# A minibinder on the helix and edge strand of an ABM domain

The surface we are looking at belongs to an ABM domain-containing protein from Kutzneria. It runs along a helix, through a loop and onto an exposed strand, where a 63-residue minibinder pairs backbone to backbone with its own third strand.

Target: MILTIAEIRVRPGCDEAFVAAHRDGAGRILATPGCRSARLTRSVEDPDRFLVISEWDCPLPHEEHLSGWSAVVGEYLQAPAVVEHHTQVLHHRGEI

Starting binder: MSRWRVVSVEHLRGDRGGRESNAFLVVVVRRRDGRPRRRYYVPASRVEDEDAAIRVVLAEADR

A model of the two together, with the target as the first chain:
């Protein structure tokens, strides 16, 4: 399992437009072979910073899902998006 | 003088409504003095060429 974390900073005033555009494109991430989950989070401390966090069952996550996503969100970016790939080392789950 | 060097630049192309469109330039950089690497996605519409994408990425990495 690979966890992909994309850090996205949006231009001032573009936060709502970015969220709407991402919502419209999120199905492409989940439809990509190997994708187990995807979520968009927004920083409480800086509302213009977002993380796209996704889980993959492939050893090399596919990047082609980004082509459709880029067409709808690219103009809202303040800076190049930064993407990291993490392997899970430890997972402690609380009871619910 | 950046603390990072470029490892690769790749183009991601896409379709929108059946038309070819620009997607991203994917720029990978590595610390000159270490092991860390970073992967940056630059919207292709925001830069004129690969050299412009590299300059933007290196400036961001050195912040």
């Amino acid at each position: 399992m690979i966890l992909t974390i994309a850090e996205i900073r949006v231009r001032p005033g573009c936060d709502e437009a970015f969220v709407a555009a991402h919502r419209d494109g999120a199905g492409r991430i989940l439809a990509t072979p190997g994708c187990r989950s995807a979520r968009l989070t927004r920083s409480v401390e800086d509302p213009d910073r977002f993380l796209v966090i996704s889980e993959w069952d492939c050893p090399l996550p596919h990047e082609e899902h980004l082509s459709g996503w880029s067409a709808v969100v690219g103009e809202y970016l303040q800076a190049p998006a930064v993407v990291e790939h993490h392997t899970q080392v430890l997972h402690h789950r609380g009871e619910i | 003088m950046s603390r990072w060097r470029v490892v690769s630049v790749e183009h991601l192309r896409g379709d929108r409504g059946g038309r070819e469109s620009n997607a991203f330039l994917v720029v990978v950089v590595r610390r000159r003095d270490g092991r860390p690497r970073r992967r940056y996605y630059v919207p292709a519409s925001r830069v004129e060429d690969e050299d412009a994408a590299i300059r933007v990425v290196l400036a961001e990495a050195d912040r």

The structures are computed, and every effect on binding is a judgment drawn from a predicted interface, never a measurement. Each step modifies the best binder so far, which we call the incumbent.

## The helix face and the strand pairing

We begin with valine in place of the binder's Ala23, a second-strand residue resting against target Ser67. As far as binding goes, the substitution is predicted to be beneficial, and it gives us a new incumbent. Val23 only grazes target Ser70, so contacts explain little. Valine's preference for strands may steady the binder.

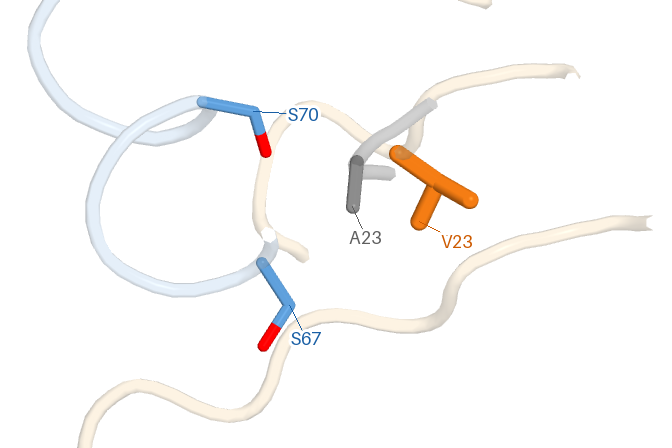
Valine in place of Ala23 near target Ser67 and Ser70, with the old side chain gray, the new one orange and target residues blue. Here and below, any dashes link polar atoms that lie close in one sampled model; the description keeps to bonds found in a majority of the models.

Step two puts alanine in place of Phe24 and leucine in place of Pro43. The phenylalanine lies against target Trp69, Ser70 and Leu77, and the third-strand proline against Gly74 and Leu77. The pair makes for a far worse predicted binder. No reliable pose emerges, and we cannot divide the blame between the two.

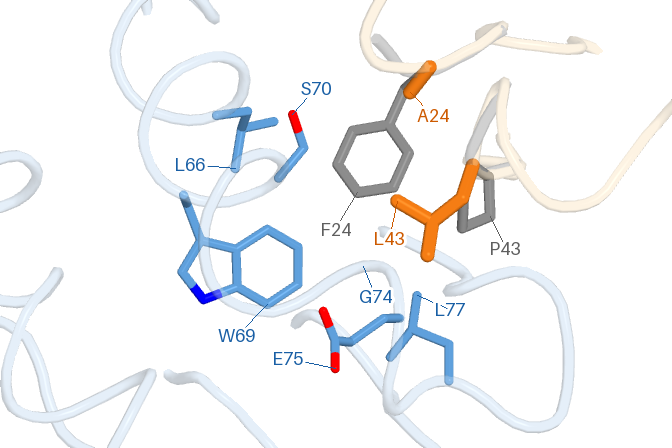
Alanine at 24 and leucine at 43, laid onto the earlier pose near target Trp69, Ser70, Gly74 and Leu77.

Now take alanine in place of Tyr40 and valine in place of Tyr41, both on the pairing strand. Tyr40 covers target Pro80 and Val82. Tyr41 touches Leu66 and Val83, hydrogen-bonds to Glu63 as it packs there, and pairs with the backbone of Ala81. This variant is computed to be a much weaker binder than the incumbent. Its placement is uncertain, plausibly because two broad rings vanish together.

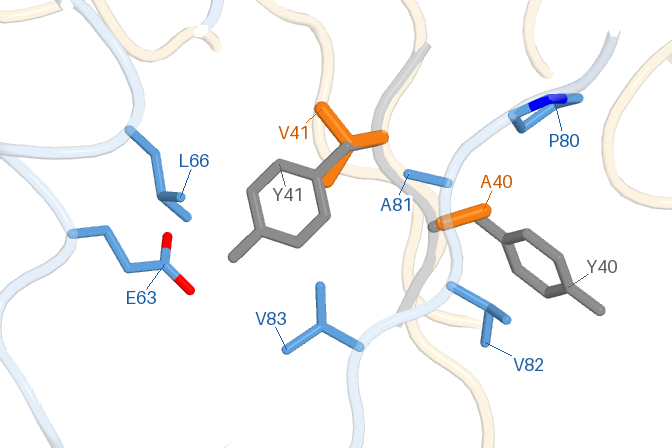
Alanine at 40 and valine at 41, laid onto the earlier pose near target Leu66, Pro80, Val82 and Val83.

Phenylalanine in place of Tyr41 removes just the hydroxyl that reaches target Glu63. Predicted affinity holds steady, and the incumbent stays. Phe41 retains Leu66, Val83 and the backbone bond, although the binder's Arg39 loses its salt bridge to Glu63. The hydroxyl appears dispensable.

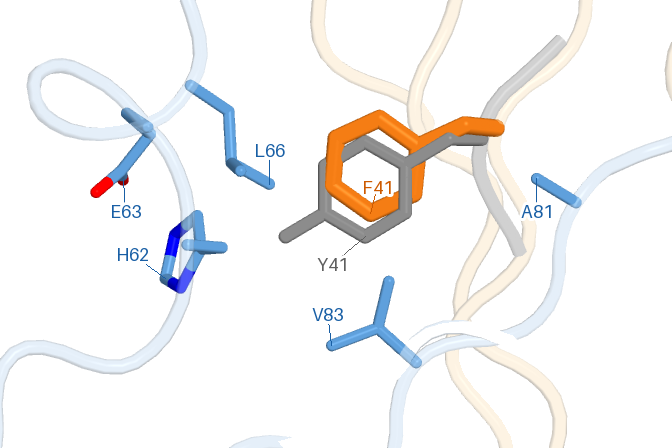
Phenylalanine in place of Tyr41 beside target Glu63, Leu66, Ala81 and Val83.

## The margins of the interface

Step five brings arginine in place of Glu10, a first-strand residue with no lasting target contact. Predicted affinity is retained, and the substitution is not adopted. Arg10 does form a salt bridge with target Glu63, but an exposed ion pair may barely repay the cost of shedding water.

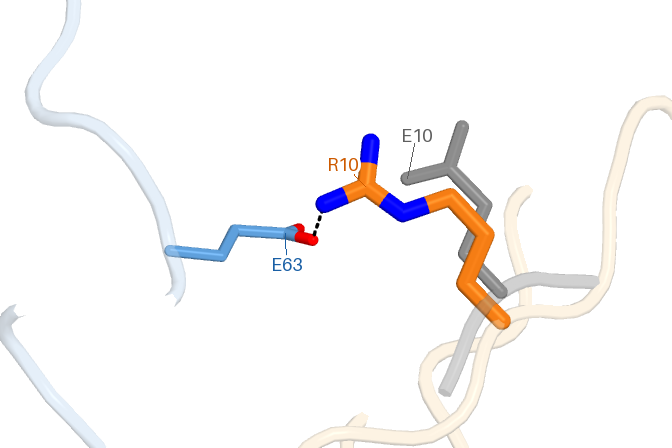
Arginine in place of Glu10 beside target Glu63.

Suppose we put lysine in place of Pro43, which sits against target Gly74 and Leu77. The binder is then expected to bind far less strongly, and no dependable pose is found. Both leucine and lysine have now accompanied large losses, suggesting that this spot needs proline's compact shape or its constrained backbone.

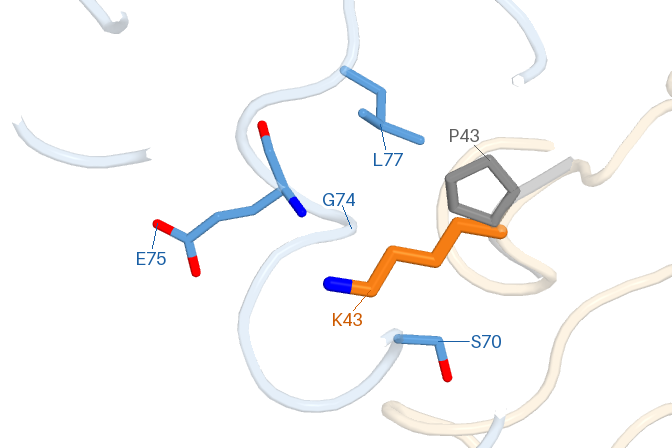
Lysine in place of Pro43, laid onto the earlier pose near target Gly74 and Leu77.

Next comes phenylalanine in place of Val47, a loop residue with no consistent contact on the target. For predicted binding, this is detrimental. Phe47 finds no partner either, so the contacts leave the loss unexplained.

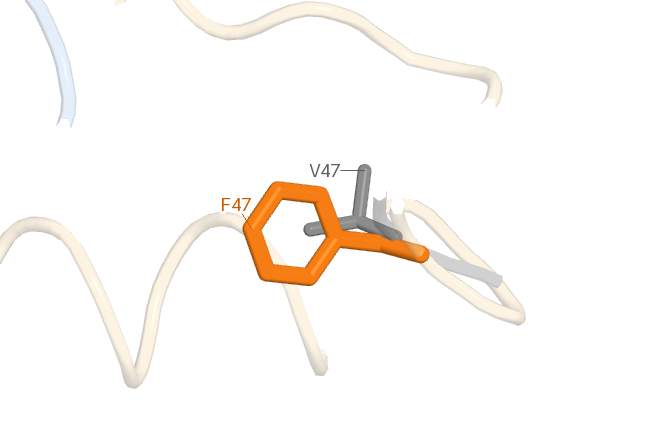
Phenylalanine in place of Val47, with no target residue close enough to draw.

Step eight combines phenylalanine in place of Tyr41 with aspartate in place of Glu60. The tyrosine still meets target Glu63, Leu66 and Val83, while the glutamate, on the binder's helix, forms a salt bridge with target Arg9. Together they make for a better predicted binder, our new incumbent.

Phe41 keeps the packing and backbone pairing, and Asp60 keeps the bridge. Since Phe41 alone was neutral, the gain probably comes from the shorter, less flexible acid, by itself or in concert with Phe41.

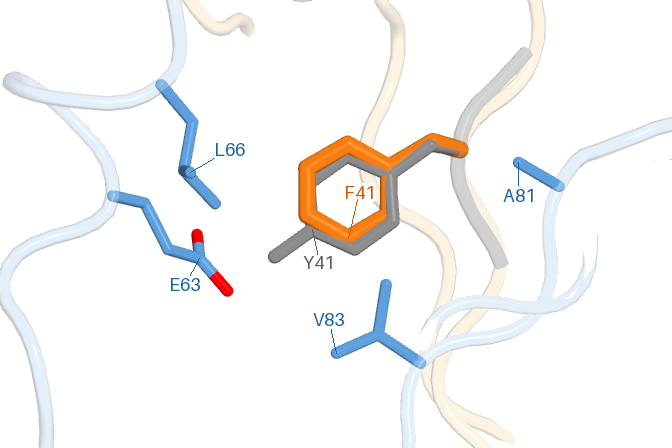
Phenylalanine in place of Tyr41 beside target Glu63, Leu66, Ala81 and Val83.

We follow with lysine in place of Arg16, which brushes target Ala71, and tyrosine in place of Phe41, which lies on Glu63, Leu66 and Val83. In the model this is an equally effective binder, so the incumbent stands. Tyr41 regains its hydrogen bond to Glu63, Lys16 sits near the like charge of target Arg28, and the binder's Phe24 leaves Leu77. Either ring seems acceptable at 41.

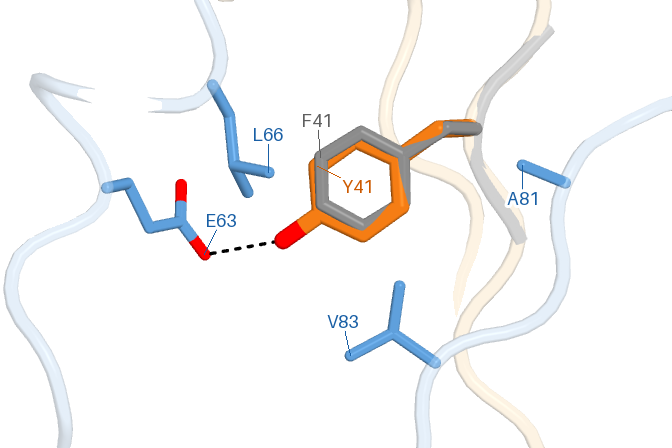
Tyrosine in place of Phe41 beside target Glu63, Leu66, Ala81 and Val83.

## The center of the sheet

Step ten places leucine at Phe24 and glycine at Tyr40. Here Phe24 touches target Ser70, Gly74 and Leu77, and Tyr40 covers Pro80 and Val82. Predicted affinity falls sharply, and the model cannot settle on a pose. Glycine removes packing and tends to loosen strands, though this pair does not isolate its effect.

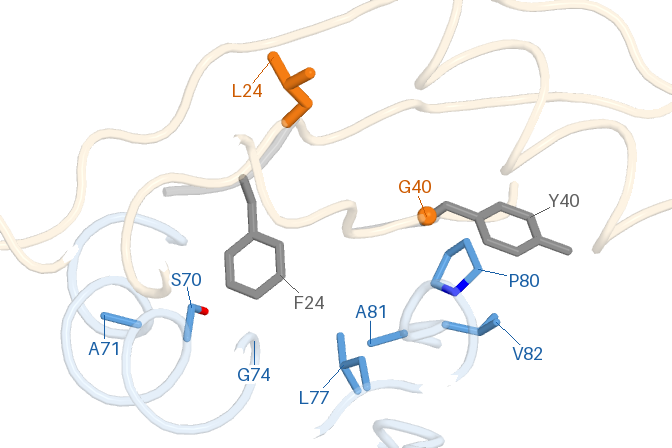
Leucine at 24 and glycine at 40, laid onto the earlier pose near target Ser70, Leu77, Pro80 and Val82.

What about aspartate in place of Tyr40, on its own, over target Pro80 and Val82? Computed affinity is greatly diminished, again without a trustworthy pose. Alanine, glycine and aspartate all lack a broad surface to cover this nonpolar patch, which may be their common problem. Aspartate also brings a charge to it.

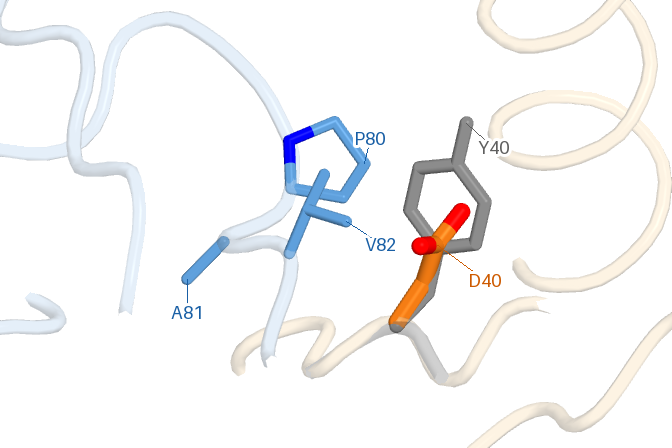
Aspartate in place of Tyr40, laid onto the earlier pose near target Pro80, Ala81 and Val82.

With glutamate in place of Phe24, we exchange the ring that meets target Ser70, Gly74 and Leu77. The binder is predicted to bind less strongly. Glu24 rests on Ser70 and hydrogen-bonds to both its side chain and backbone, but leaves the other two residues. Those polar bonds apparently cannot replace the ring's packing.

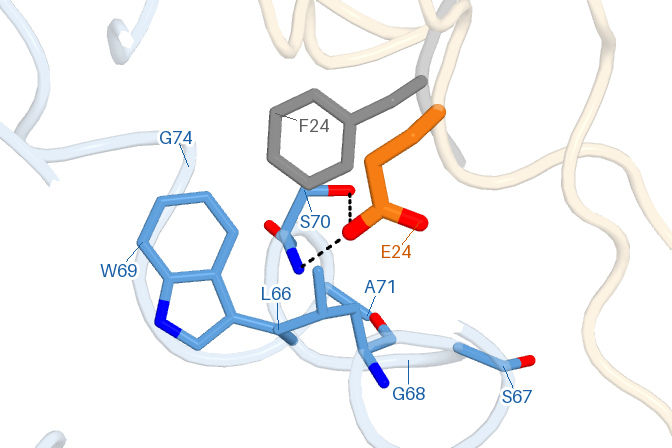
Glutamate in place of Phe24 near target Leu66, Ser70 and Gly74.

Step thirteen is alanine in place of Arg39, which forms a salt bridge with target Glu63 and pairs with the backbone of Val83. The predicted effect on binding is severely detrimental. The backbone bond survives while the bridge disappears, implicating the side chain. Step four lost that bridge without penalty, however, so arginine's length or general charge may matter too.

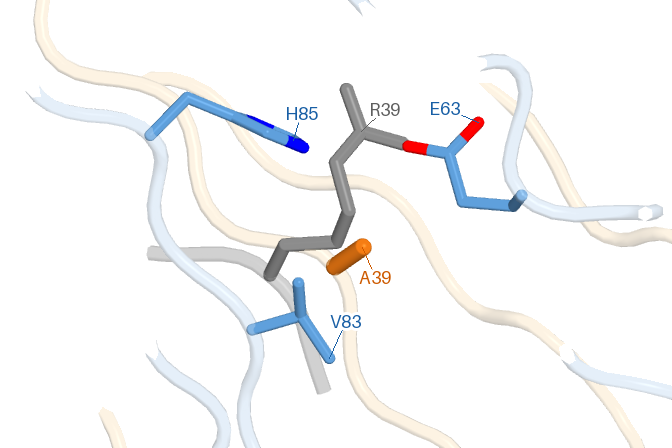
Alanine in place of Arg39 near target Glu63, Val83 and His85.

Then we have serine in place of Val26, a second-strand residue that only skims target Glu63. This makes for a much worse binder in the prediction. Ser26 holds no steady contact, but so faint a loss hardly explains the result. Valine may be supporting the sheet or its interface side chains.

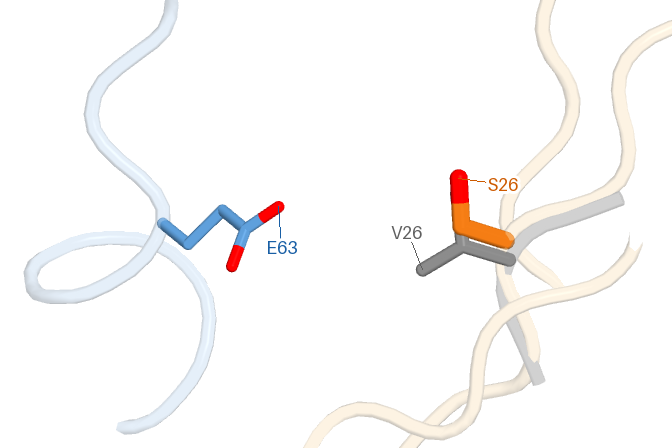
Serine in place of Val26 near target Glu63.

## The target's loop and the helix beside it

Consider tryptophan in place of Arg46. This binder loop residue hydrogen-bonds to the backbone of target Gly74, Glu75 and Leu77, and lies near the positive charge of target Arg11. The variant is a stronger predicted binder and becomes the incumbent.

Trp46 spreads across target Leu77, Gln78, Ala79 and Pro80. On the binder, Asp60 gains contact with Pro80 as Val42 gives it up. A broad ring likely suits this largely nonpolar loop, and the charge repulsion is also gone.

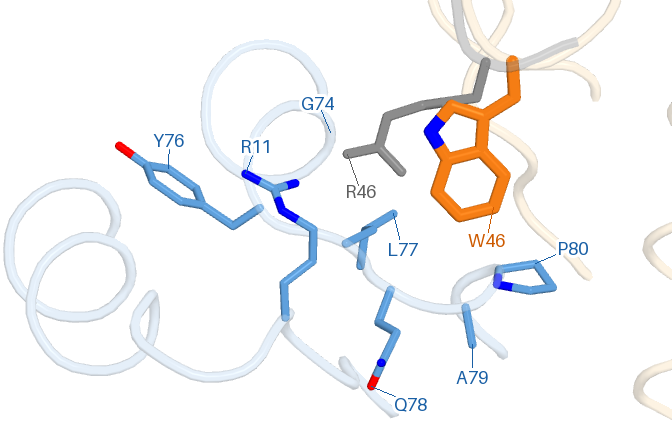
Tryptophan in place of Arg46 near target Arg11, Leu77, Gln78, Ala79 and Pro80.

Serine in place of Trp46 now changes the residue covering target Leu77 through Pro80. Predicted affinity falls. Ser46 makes no lasting contact, and Pro80 passes from the binder's Asp60 back to Val42. Since serine is also uncharged, tryptophan's packing seems to contribute beyond any relief of repulsion.

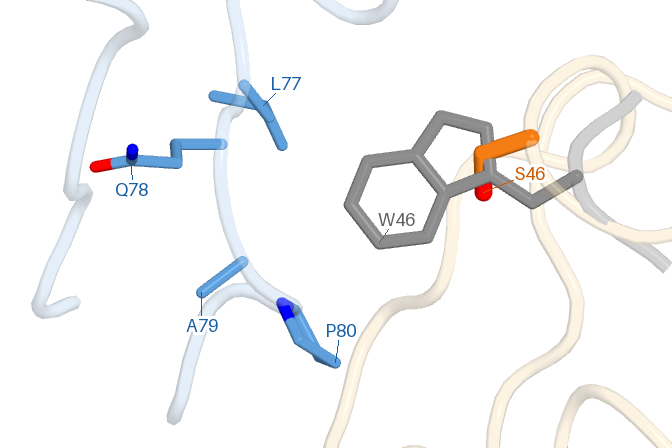
Serine in place of Trp46 near target Leu77, Gln78, Ala79 and Pro80.

Step seventeen tries histidine in place of Phe24, which in this incumbent touches target Ser70. Modelled affinity is diminished. His24 moves to Leu66 and Ser67, hydrogen-bonding to the latter. The binder's Arg38 gains Val82, but Val23 loses Ser70, Pro43 loses Leu77 and Trp46 loses Gln78. The smaller, more polar ring seems to shift how the binder sits.

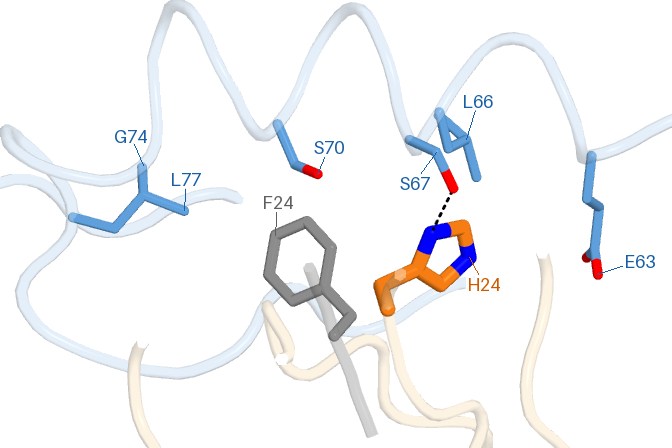
Histidine in place of Phe24 near target Leu66, Ser67, Ser70 and Leu77.

Take leucine in place of both Phe24, against target Ser70, and Val56, on the binder's helix against target Pro80. This binder is expected to bind less strongly. Leu24 meets Leu66, Ser67 and Ser70, and Leu56 keeps Pro80. The backbones of binder Gly14 and Asn22 bond to Ser67, and Arg38 reaches Val82, but the same three contacts are lost as with histidine. That resemblance points toward position 24, without clearing Leu56.

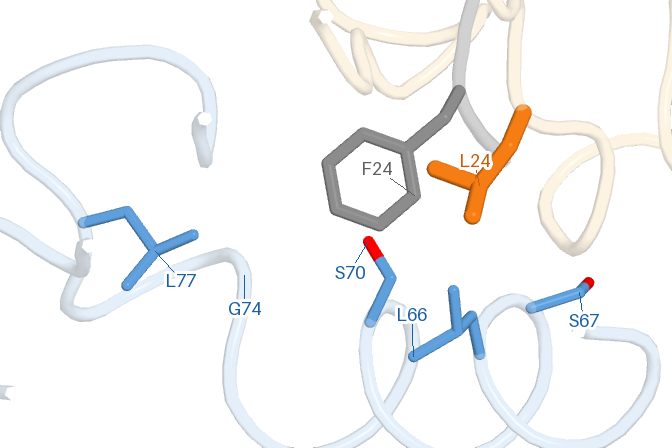
Leucine in place of Phe24 near target Leu66, Ser67, Ser70 and Leu77.

## The whole interface

The best design comes from step fifteen and carries Val23, Phe41, Trp46 and Asp60. It is predicted to bind far better than the start, with a confidently modelled interface.

Final binder: MSRWRVVSVEHLRGDRGGRESNVFLVVVVRRRDGRPRRRYFVPASWVEDEDAAIRVVLADADR

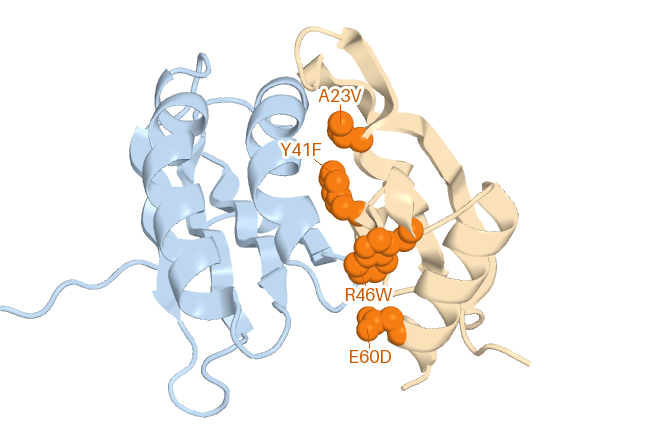
The final complex, with the target pale blue, the binder pale orange and side chains that differ from the start as orange spheres.

The predictions favor a binder strand that pairs with target Ala81 and Val83 and carries two aromatic rings: tyrosine at 40 over Pro80 and Val82, and phenylalanine or tyrosine at 41 over Leu66 and Val83. Against the target's helix they favor valine at 23 and phenylalanine at 24. Along its loop they favor proline at 43 and tryptophan at 46. The preferred charges are the binder's Arg39 facing target Glu63 and, alongside Phe41, Asp60 facing target Arg9.

They disfavor small or acidic residues at 40, longer ones at 43, and stripping the side chain at 39 or 46. They also argue for leaving the binder's Val26 and Val47 alone, despite little or no target contact, and against trading the ring of Phe24 for extra hydrogen bonds.